The target is a protein from unclassified Candidatus Saccharibacteria that contains the N-terminal domain of the ATP synthase F1 delta/epsilon subunit. Its binding site spans strands and loops, with aromatic and aliphatic side chains among charged ones.

Target sequence: MSPDQTMQVKVFAPFKVYYEGPAKSLSGVNDTGPFDILAGHKNFMSLLKPGELAVTTPDHREIKLPIKRGVMHVKADKITVFLDV

Starting binder, a nanobody of 123 residues: EVQLVESGGRLVRTGGSLRLSCAASGFTESTYAMGWFRQAPGKEREVVAAIIAFFNFTWHADFVKGRFTISRDNAKNTVYLQMNSLKPEDTAVYYCAAEDEERITESNLKIYWGQGTQVTVSS

Predicted structure:
């Protein structure tokens, strides 16, 4: 898998979308500590801890969101994140 | 085509309980989220509770935690708001809202609204 491959990411809260589109990476904090997700990652679901959620876009921009909690689902290069902000 | 029909709003006493219902029809695909908003006179509409169907996850605003519970009957495509320990501050028009999976990604959510149901909590 090339590091230039992208994932499709949706980050939302009840009736609000913070980001939906392609991403090179998504980073945050869970029970195991800081993590990074890139294309080709295995399927899993994770609870997100308080901290910063960061999405890096294909044009190398970072979208950073302070969060309280969230739920993340990773499958087939699609990441769906629900935030409790 | 898309319809959200609320029911169950009425006058109740402080400390009382009430259950609101919202029946959804006309969606071509599964709803992404369904939930409840409320609007008191002179205030902006605020989100009360939501179900995110994809995660089977419920969310409640801090001001109702422990008192209100959202639930869904998928067979009937209906969401409920169980409201316990009601306070006069809960007096508002309660609106059902739904977001379907066909929403566009550019800038705006597509949110469907019901017509509202009045809840009045007396002292």
């Amino acid at each position: 898998m090339s590091p230039d491959q992208t994932m499709q990411v949706k980050v939302f809260a009840p009736f609000k979308v913070y980001y939906e589109g392609p991403a090179k990476s998504l980073s945050g904090v869970n029970d195991t500590g800081p993590f990074d997700i890139l294309a080709g990652h295995k399927n899993f679901m994770s609870l997100l801890k308080p901290g910063e959620l960061a999405v890096t876009t294909p044009d190398h921009r970072e979208i950073k969101l302070p969060i309280k909690r969230g739920v993340m689902h990773v499958k087939a290069d699609k990441i769906t994140v629900f935030l409790d902000v | 085509e898309v319809q959200l029909v609320e029911s169950g709003g009425r006058l109740v006493r402080t400390g009382g309980s009430l259950r609101l219902s919202c029946a959804a029809s006309g969606f071509t695909e599964s709803t992404y989220a369904m939930g409840w908003f409320r609007q008191a006179p002179g205030k902006e509409r605020e989100v009360v509770a939501a179900i995110i169907a994809f995660f089977n996850f419920t969310w409640h605003a801090d001001f109702v935690k422990g008192r209100f519970t959202i639930s869904r009957d998928n067979a009937k495509n209906t969401v409920y708001l169980q409201m316990n320990s009601l306070k006069p501050e809960d007096t508002a028009v309660y609106y059902c809202a739904a977001e379907d999976e066909e929403r566009i990604t550019e800038s705006n959510l597509k949110i469907y609204w019901g017509q509202g149901t009045q809840v009045t909590v007396s002292s």

Every structure and outcome here is a computed prediction, plausible but untested by experiment. Numbering runs sequentially along each chain, without an antibody scheme. Mutations are always in the binder, and each trial modifies the template, meaning the best design so far.

## Trial 1: CDR1

The starting design has no reliable placement on the target, so its contacts are unknown. How should we rate Tyr32→Leu with Met34→Asp? Harmful to predicted binding. The variant cannot be placed either, so contacts offer no explanation.

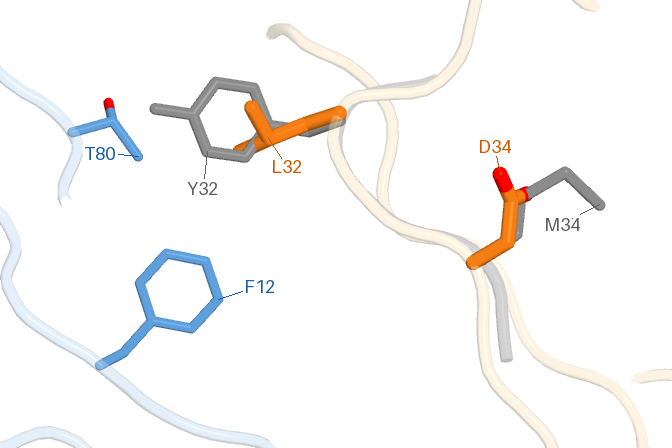
Tyr32→Leu and Met34→Asp near target Phe12 and Thr80, with the old binder overlaid on the new pose, old side chains gray, new ones orange and target residues blue. These views use one predicted model apiece and draw its polar contacts as dashes; the description keeps to bonds found in a majority of the models.

## Trial 2: Positions 54 and 104

Suppose the template acquires Phe54→Leu in CDR2 and Ile104→Val in CDR3. Which way does binding move? Downward, the model predicts. Both side chains shrink while staying hydrophobic, but without a dependable pose we cannot say what is lost.

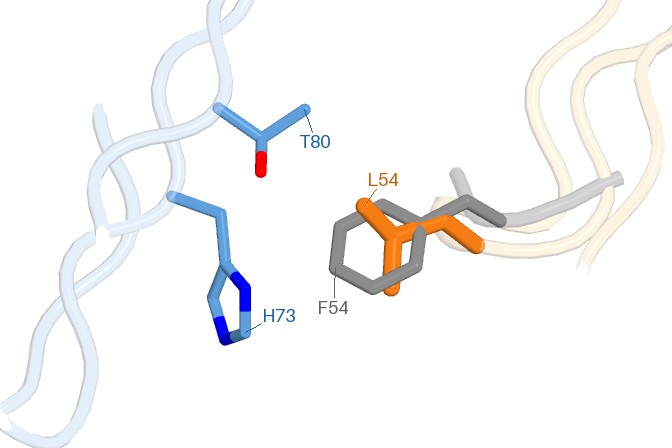
Phe54→Leu beside target His73 and Thr80.

## Trial 3: Two charges

Glu99→Asn and Lys110→Ile remove opposite charges from CDR3. Is this a downgrade? Yes, a predicted downgrade. The binder's placement remains uncertain, and so does the cause.

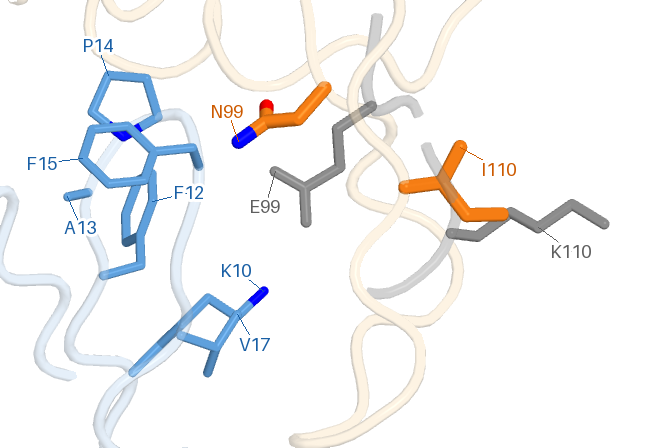
Glu99→Asn and Lys110→Ile with target Lys10, Phe12, Phe15 and Val17.

## Trial 4: Positions 97 and 99

Ala97→Leu adds bulk to CDR3, and Glu99→Arg reverses a charge. Is binding gained or reduced? Reduced, by prediction, again with no trustworthy pose to interpret. The starting design remains the template.

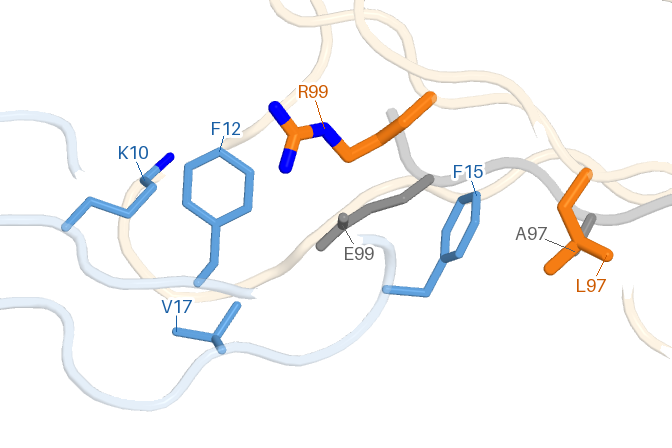
Ala97→Leu and Glu99→Arg with target Lys10, Phe12, Phe15 and Val17.

## Trial 5: Positions 58, 101 and 106

If we make Thr58→Ala in CDR2, with Glu101→Gln and Glu106→Val in CDR3, do we lose affinity? No, predicted affinity rises greatly, and all three mutations enter the template.

Now we have a pose to read. Gln101 makes a backbone hydrogen bond to target Lys10 and rests against target Phe12. Val106 lies on target Val17 and Tyr19, while Ala58 has no lasting contact. Shedding two negative charges plausibly helps CDR3 settle on these largely hydrophobic partners, though we cannot credit any mutation alone.

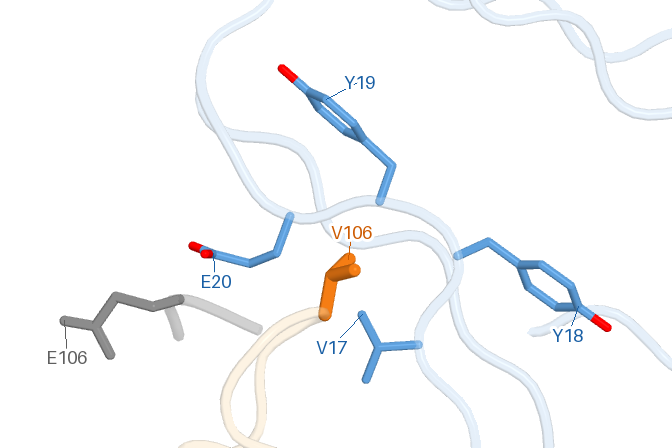
Glu106→Val beside target Val17, Tyr18, Tyr19 and Glu20, with the old binder overlaid on the new pose.

## Trial 6: Positions 55 and 111

Binder Phe55, in CDR2, nestles among target Phe12, Met45, Val71, Met72, His73, Thr80 and Phe82. Ile111, in CDR3, touches target Phe15. How do Phe55→Val and Ile111→Pro rate? Very harmful to predicted binding.

The pose becomes unreliable. Valine is probably too small to cover that broad patch, and proline may distort the CDR3 backbone.

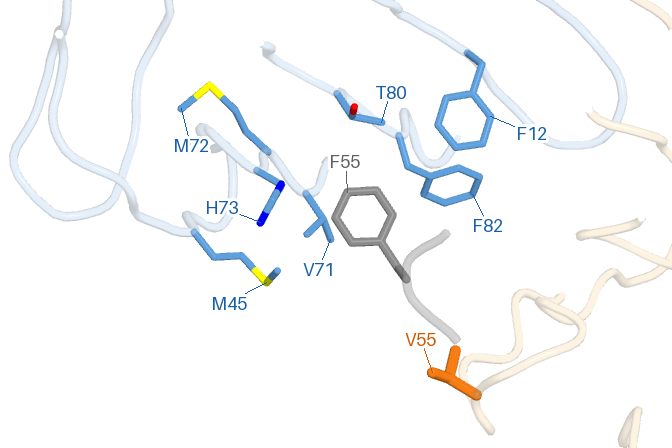
Phe55→Val, overlaid on the earlier pose, among target residues including Met45, Val71, His73 and Phe82.

## Trial 7: Positions 101 and 104

Binder Gln101 and Ile104 both make backbone hydrogen bonds to target Lys10, and touch target Phe12 and Val17, respectively. With Gln101→Asp and Ile104→Thr, where does binding go? Downward, in the prediction.

Asp101 holds no steady contact, and Thr104 only grazes target Glu20. Binder Tyr32 and Ala33 now meet target Lys10 and Phe15, but Val106 leaves target Val17. The new CDR1 contacts apparently cannot compensate for a loosened CDR3.

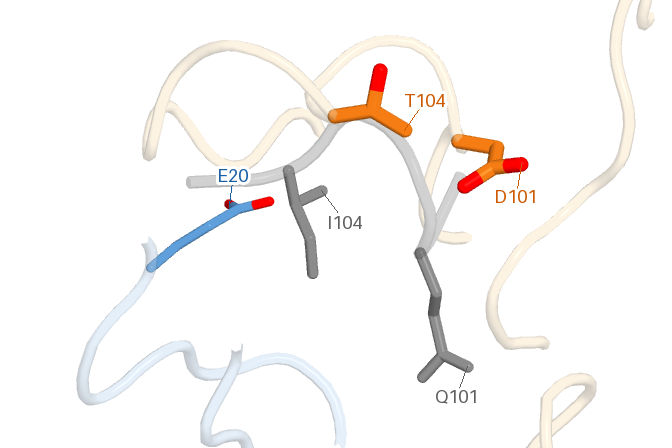
Gln101→Asp and Ile104→Thr with target Glu20, the old binder overlaid on the new pose.

## Trial 8: Aliphatic replacements

Binder Phe54 leans on target His73 and Thr80, while Ile104 engages target Lys10 and Val17. Should we consider Phe54→Ile with Ile104→Leu a downgrade? Yes, computed binding is weaker.

Ile54 touches target Phe12 and Thr80 but leaves His73. Leu104 merely brushes target Lys10 and Glu20, and binder Phe55 loses target Met72. Removing the ring beside His73 may matter, but the two effects cannot be separated.

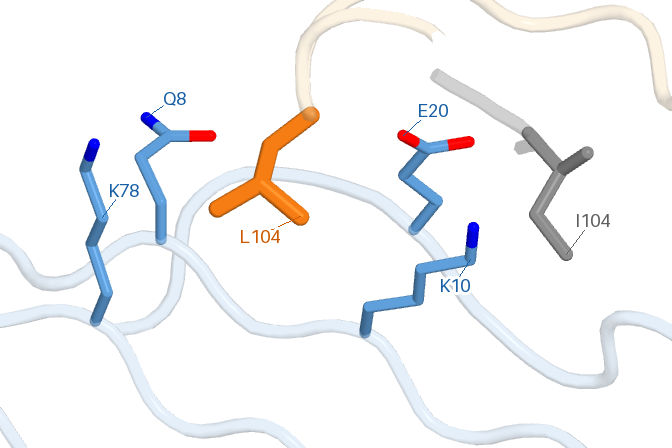
Ile104→Leu near target Gln8, Lys10, Glu20 and Lys78, with the old binder overlaid on the new pose.

## Trial 9: Positions 54 and 99

Binder Glu99 lies against target Phe15 and hydrogen-bonds to its backbone. Is binding gained or reduced when Glu99→Trp accompanies Phe54→Ile, beside target His73 and Thr80? Sharply reduced, the model predicts.

No dependable pose remains. Phe54→Ile allows a pose in trial 8, so suspicion falls on tryptophan crowding the target's Phe15 loop.

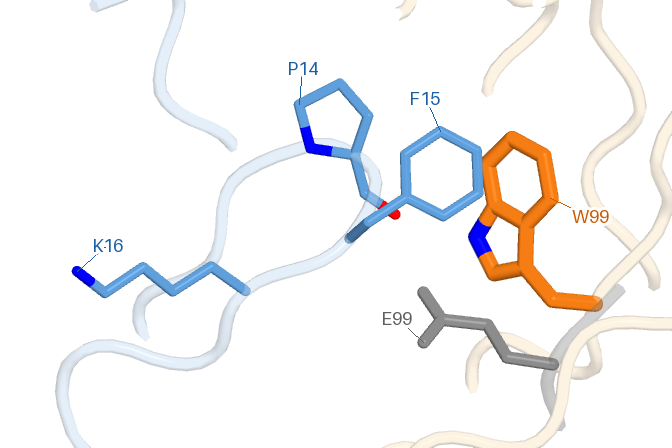
Glu99→Trp beside target Pro14, Phe15 and Lys16.

## Trial 10: Positions 33 and 55

Binder Ala33, in CDR1, scarcely reaches target Phe15, while Phe55 covers the patch around target Val71 and Phe82. If we make Ala33→Leu and Phe55→Met, do we lose affinity? Yes, predicted affinity falls steeply.

Leu33 meets target Phe12, Phe15 and Phe82, but Met55 gives up target Phe12, Met72 and Phe82. Binder Ile52 leaves target Pro14, and the hydrogen bonds from binder Glu99 and Gln101 disappear. Leucine may wedge the surfaces apart, while flexible methionine may substitute poorly for a flat ring.

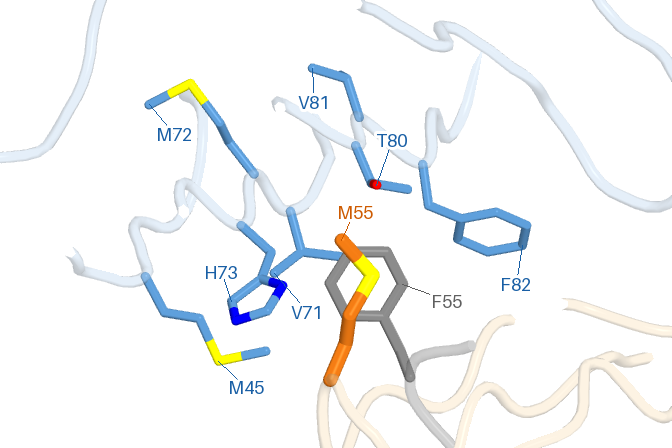
Phe55→Met among target residues including Met45, Val71, His73 and Phe82.

## Trial 11: Positions 99 and 101

Binder Glu99 holds target Phe15, and Gln101 contacts target Lys10 and Phe12. How would you rate Glu99→Leu with Gln101→Ser? Very harmful to modelled binding.

The binder can no longer be placed reliably. Leucine cannot make glutamate's side-chain hydrogen bonds, and serine may be too short to reach target Phe12.

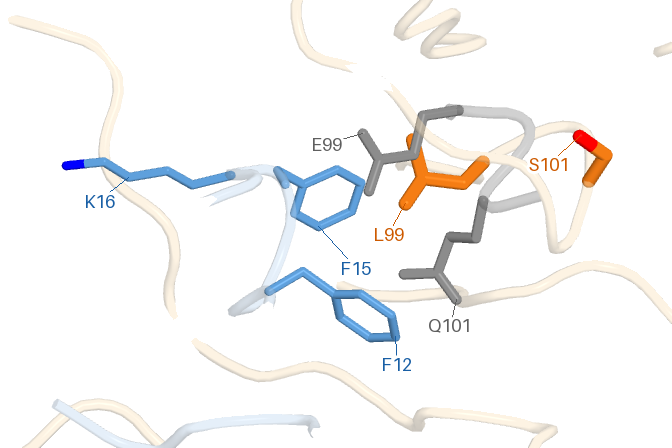
Glu99→Leu and Gln101→Ser with target Phe12, Phe15 and Lys16.

## Trial 12: Positions 29 and 104

Binder Glu29, in CDR1, has no steady partner, whereas Ile104 contacts target Lys10 and Val17. If the template acquires Glu29→Val and Ile104→Ser, which way does binding move? Upward, by prediction, and both mutations are carried forward.

Val29 also lacks a steady partner, and Ser104 only skims target Glu20. Binder Leu109 gains target Val17, but Asp62 loses salt bridges to target Lys68 and Arg69, and Glu99 loses its hydrogen bond to target Phe15. Serine may let CDR3 resettle, although these contacts do not really explain the gain.

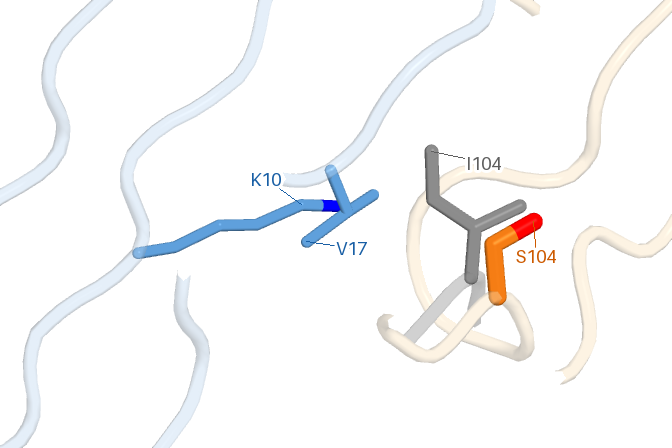
Ile104→Ser near target Lys10 and Val17.

## Trial 13: Positions 54 and 109

Binder Phe54 still touches target His73 and Thr80, and Leu109, in CDR3, spans target Phe15 and Val17. Is Phe54→Arg with Leu109→Trp a downgrade? Yes, a large predicted one.

The pose turns uncertain. Arginine may bring charge where a ring fits better, and tryptophan may overfill leucine's space.

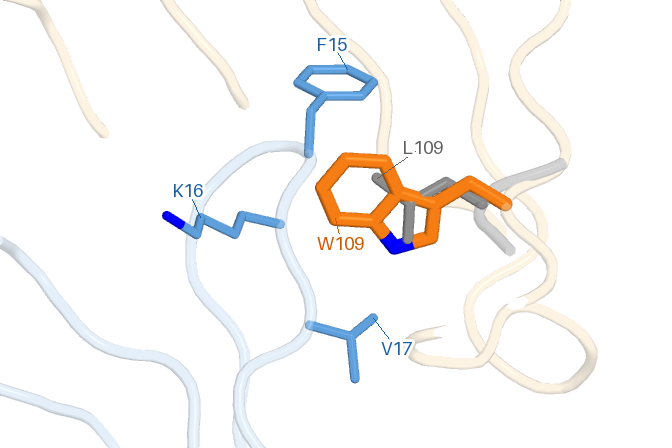
Leu109→Trp beside target Phe15, Lys16 and Val17.

## Trial 14: Three CDR3 positions

Binder Glu99 and Ile111 both rest on target Phe15, and Ser104 grazes target Glu20. Is binding gained or reduced with Glu99→Phe, Ser104→Tyr and Ile111→Lys? Greatly reduced, in the model.

With no reliable pose, we can only infer that the added rings crowd the interface or that lysine's charge sits badly against target Phe15.

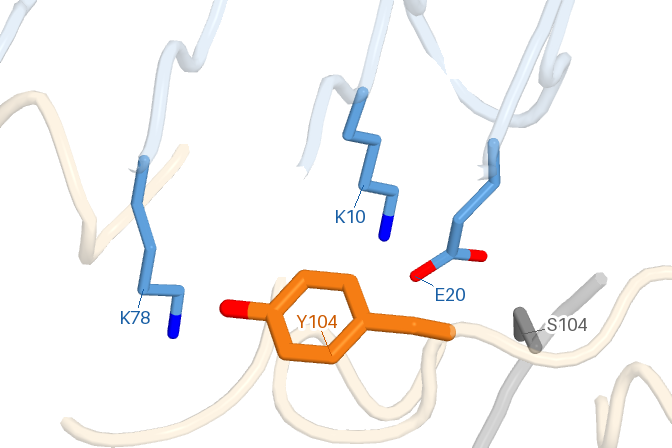
Ser104→Tyr, overlaid on the earlier pose, near target Lys10, Glu20 and Lys78.

## Trial 15: Positions 50 and 99

Binder Ala50, in CDR2, and Glu99 both contact target Phe15. Do Ala50→Leu and Glu99→Asp cost us affinity? Yes, expected affinity drops a long way.

Again the placement is unclear. Aspartate keeps the charge but shortens the reach, while leucine adds bulk, so either could spoil a close fit around that ring.

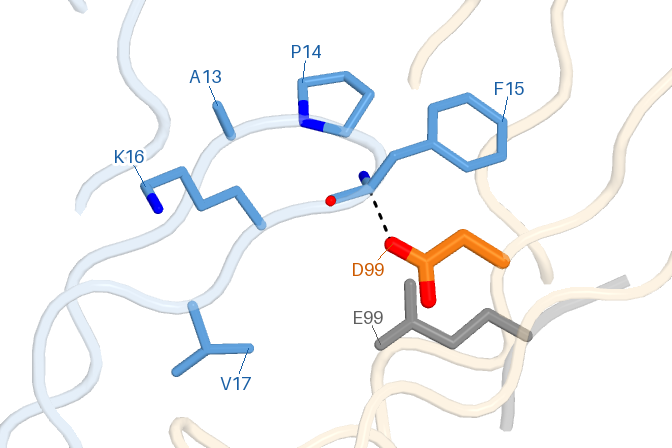
Glu99→Asp beside target residues Ala13 through Val17.

## Trial 16: Positions 34 and 109

Binder Met34 hardly touches target Phe15, while Leu109 sits against target Phe15 and Val17. How should we rate Met34→Ile with Leu109→Gln? Harmful, according to the prediction.

Ile34 stays peripheral. Gln109 hydrogen-bonds to the backbone of target Phe15 and touches target Lys16 and Val17. Binder Val47 and Trp59 gain target Phe15 and Asp84, respectively, and Asp62 regains its salt bridge to target Arg69. These additions do not explain a loss; perhaps stripping water from glutamine costs more than they repay.

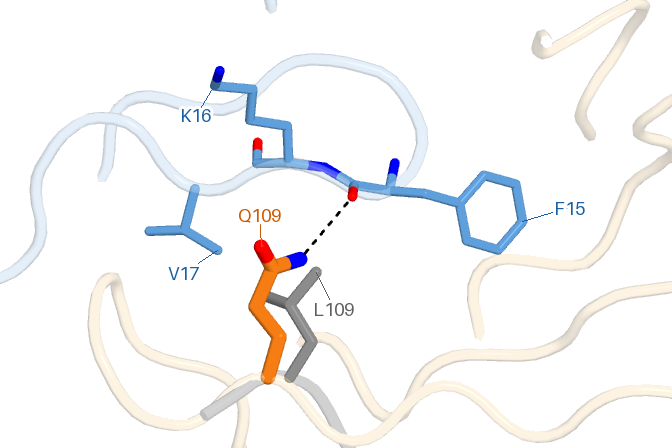
Leu109→Gln beside target Phe15, Lys16 and Val17.

## Trial 17: Positions 33 and 54

Binder Ala33 brushes target Phe15, and Phe54 lies on target His73 and Thr80. With Ala33→Asp and Phe54→Tyr, which way does binding move? Strongly upward, the model predicts, and both join the template.

Tyr54 keeps the ring's contacts and adds a hydrogen bond to target His73, while Asp33 only grazes target Phe12 and Phe15. Binder Gln101 gains a hydrogen bond to target Lys10 and packing against Lys10 and Phe12, although Phe55 leaves target Met72 and Leu109 leaves target Phe15. Tyrosine's hydroxyl is an appealing explanation, but Asp33 may contribute too.

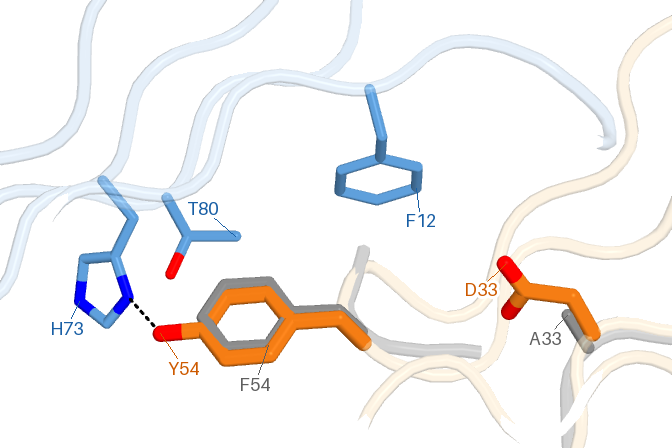
Phe54→Tyr and Ala33→Asp with target Phe12, His73 and Thr80.

## What does this target want?

The best design overall comes from trial 17 and is predicted to bind far better than the start. It carries Glu29→Val, Ala33→Asp, Phe54→Tyr, Thr58→Ala, Glu101→Gln, Ile104→Ser and Glu106→Val.

Its sequence: EVQLVESGGRLVRTGGSLRLSCAASGFTVSTYDMGWFRQAPGKEREVVAAIIAYFNFAWHADFVKGRFTISRDNAKNTVYLQMNSLKPEDTAVYYCAAEDQERSTVSNLKIYWGQGTQVTVSS

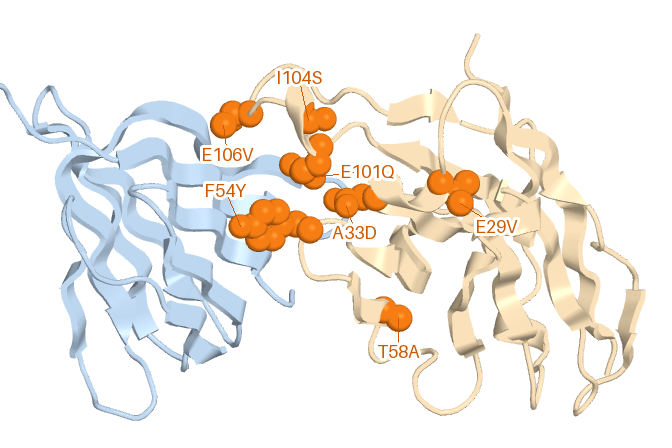
The final complex, with the target pale blue, the binder pale orange and side chains that differ from the start as orange spheres.

The predictions favor an aromatic CDR2. Binder Phe55 covers target Met45, Val71, His73, Thr80 and Phe82, with binder Ile52, Phe57 and Trp59 also gathering around Phe82. Rings with polar groups suit this region too: Tyr54 hydrogen-bonds to target His73, and Trp59 to target Asp84.

They also favor a close fit around target Phe15, supplied by binder Phe37, Ala97, Glu99 and Ile111. Nearby, neutral Gln101 and small Ser104 hydrogen-bond to target Lys10, while aliphatic Val106 and Leu109 cover the target from Lys16 to Tyr19.

Because mutations always arrive in groups, each preference is an inference. With that caution, the predictions argue against removing the rings at binder positions 54 and 55, replacing Glu99 or Leu109, putting proline or lysine at 111, or adding bulk around target Phe15.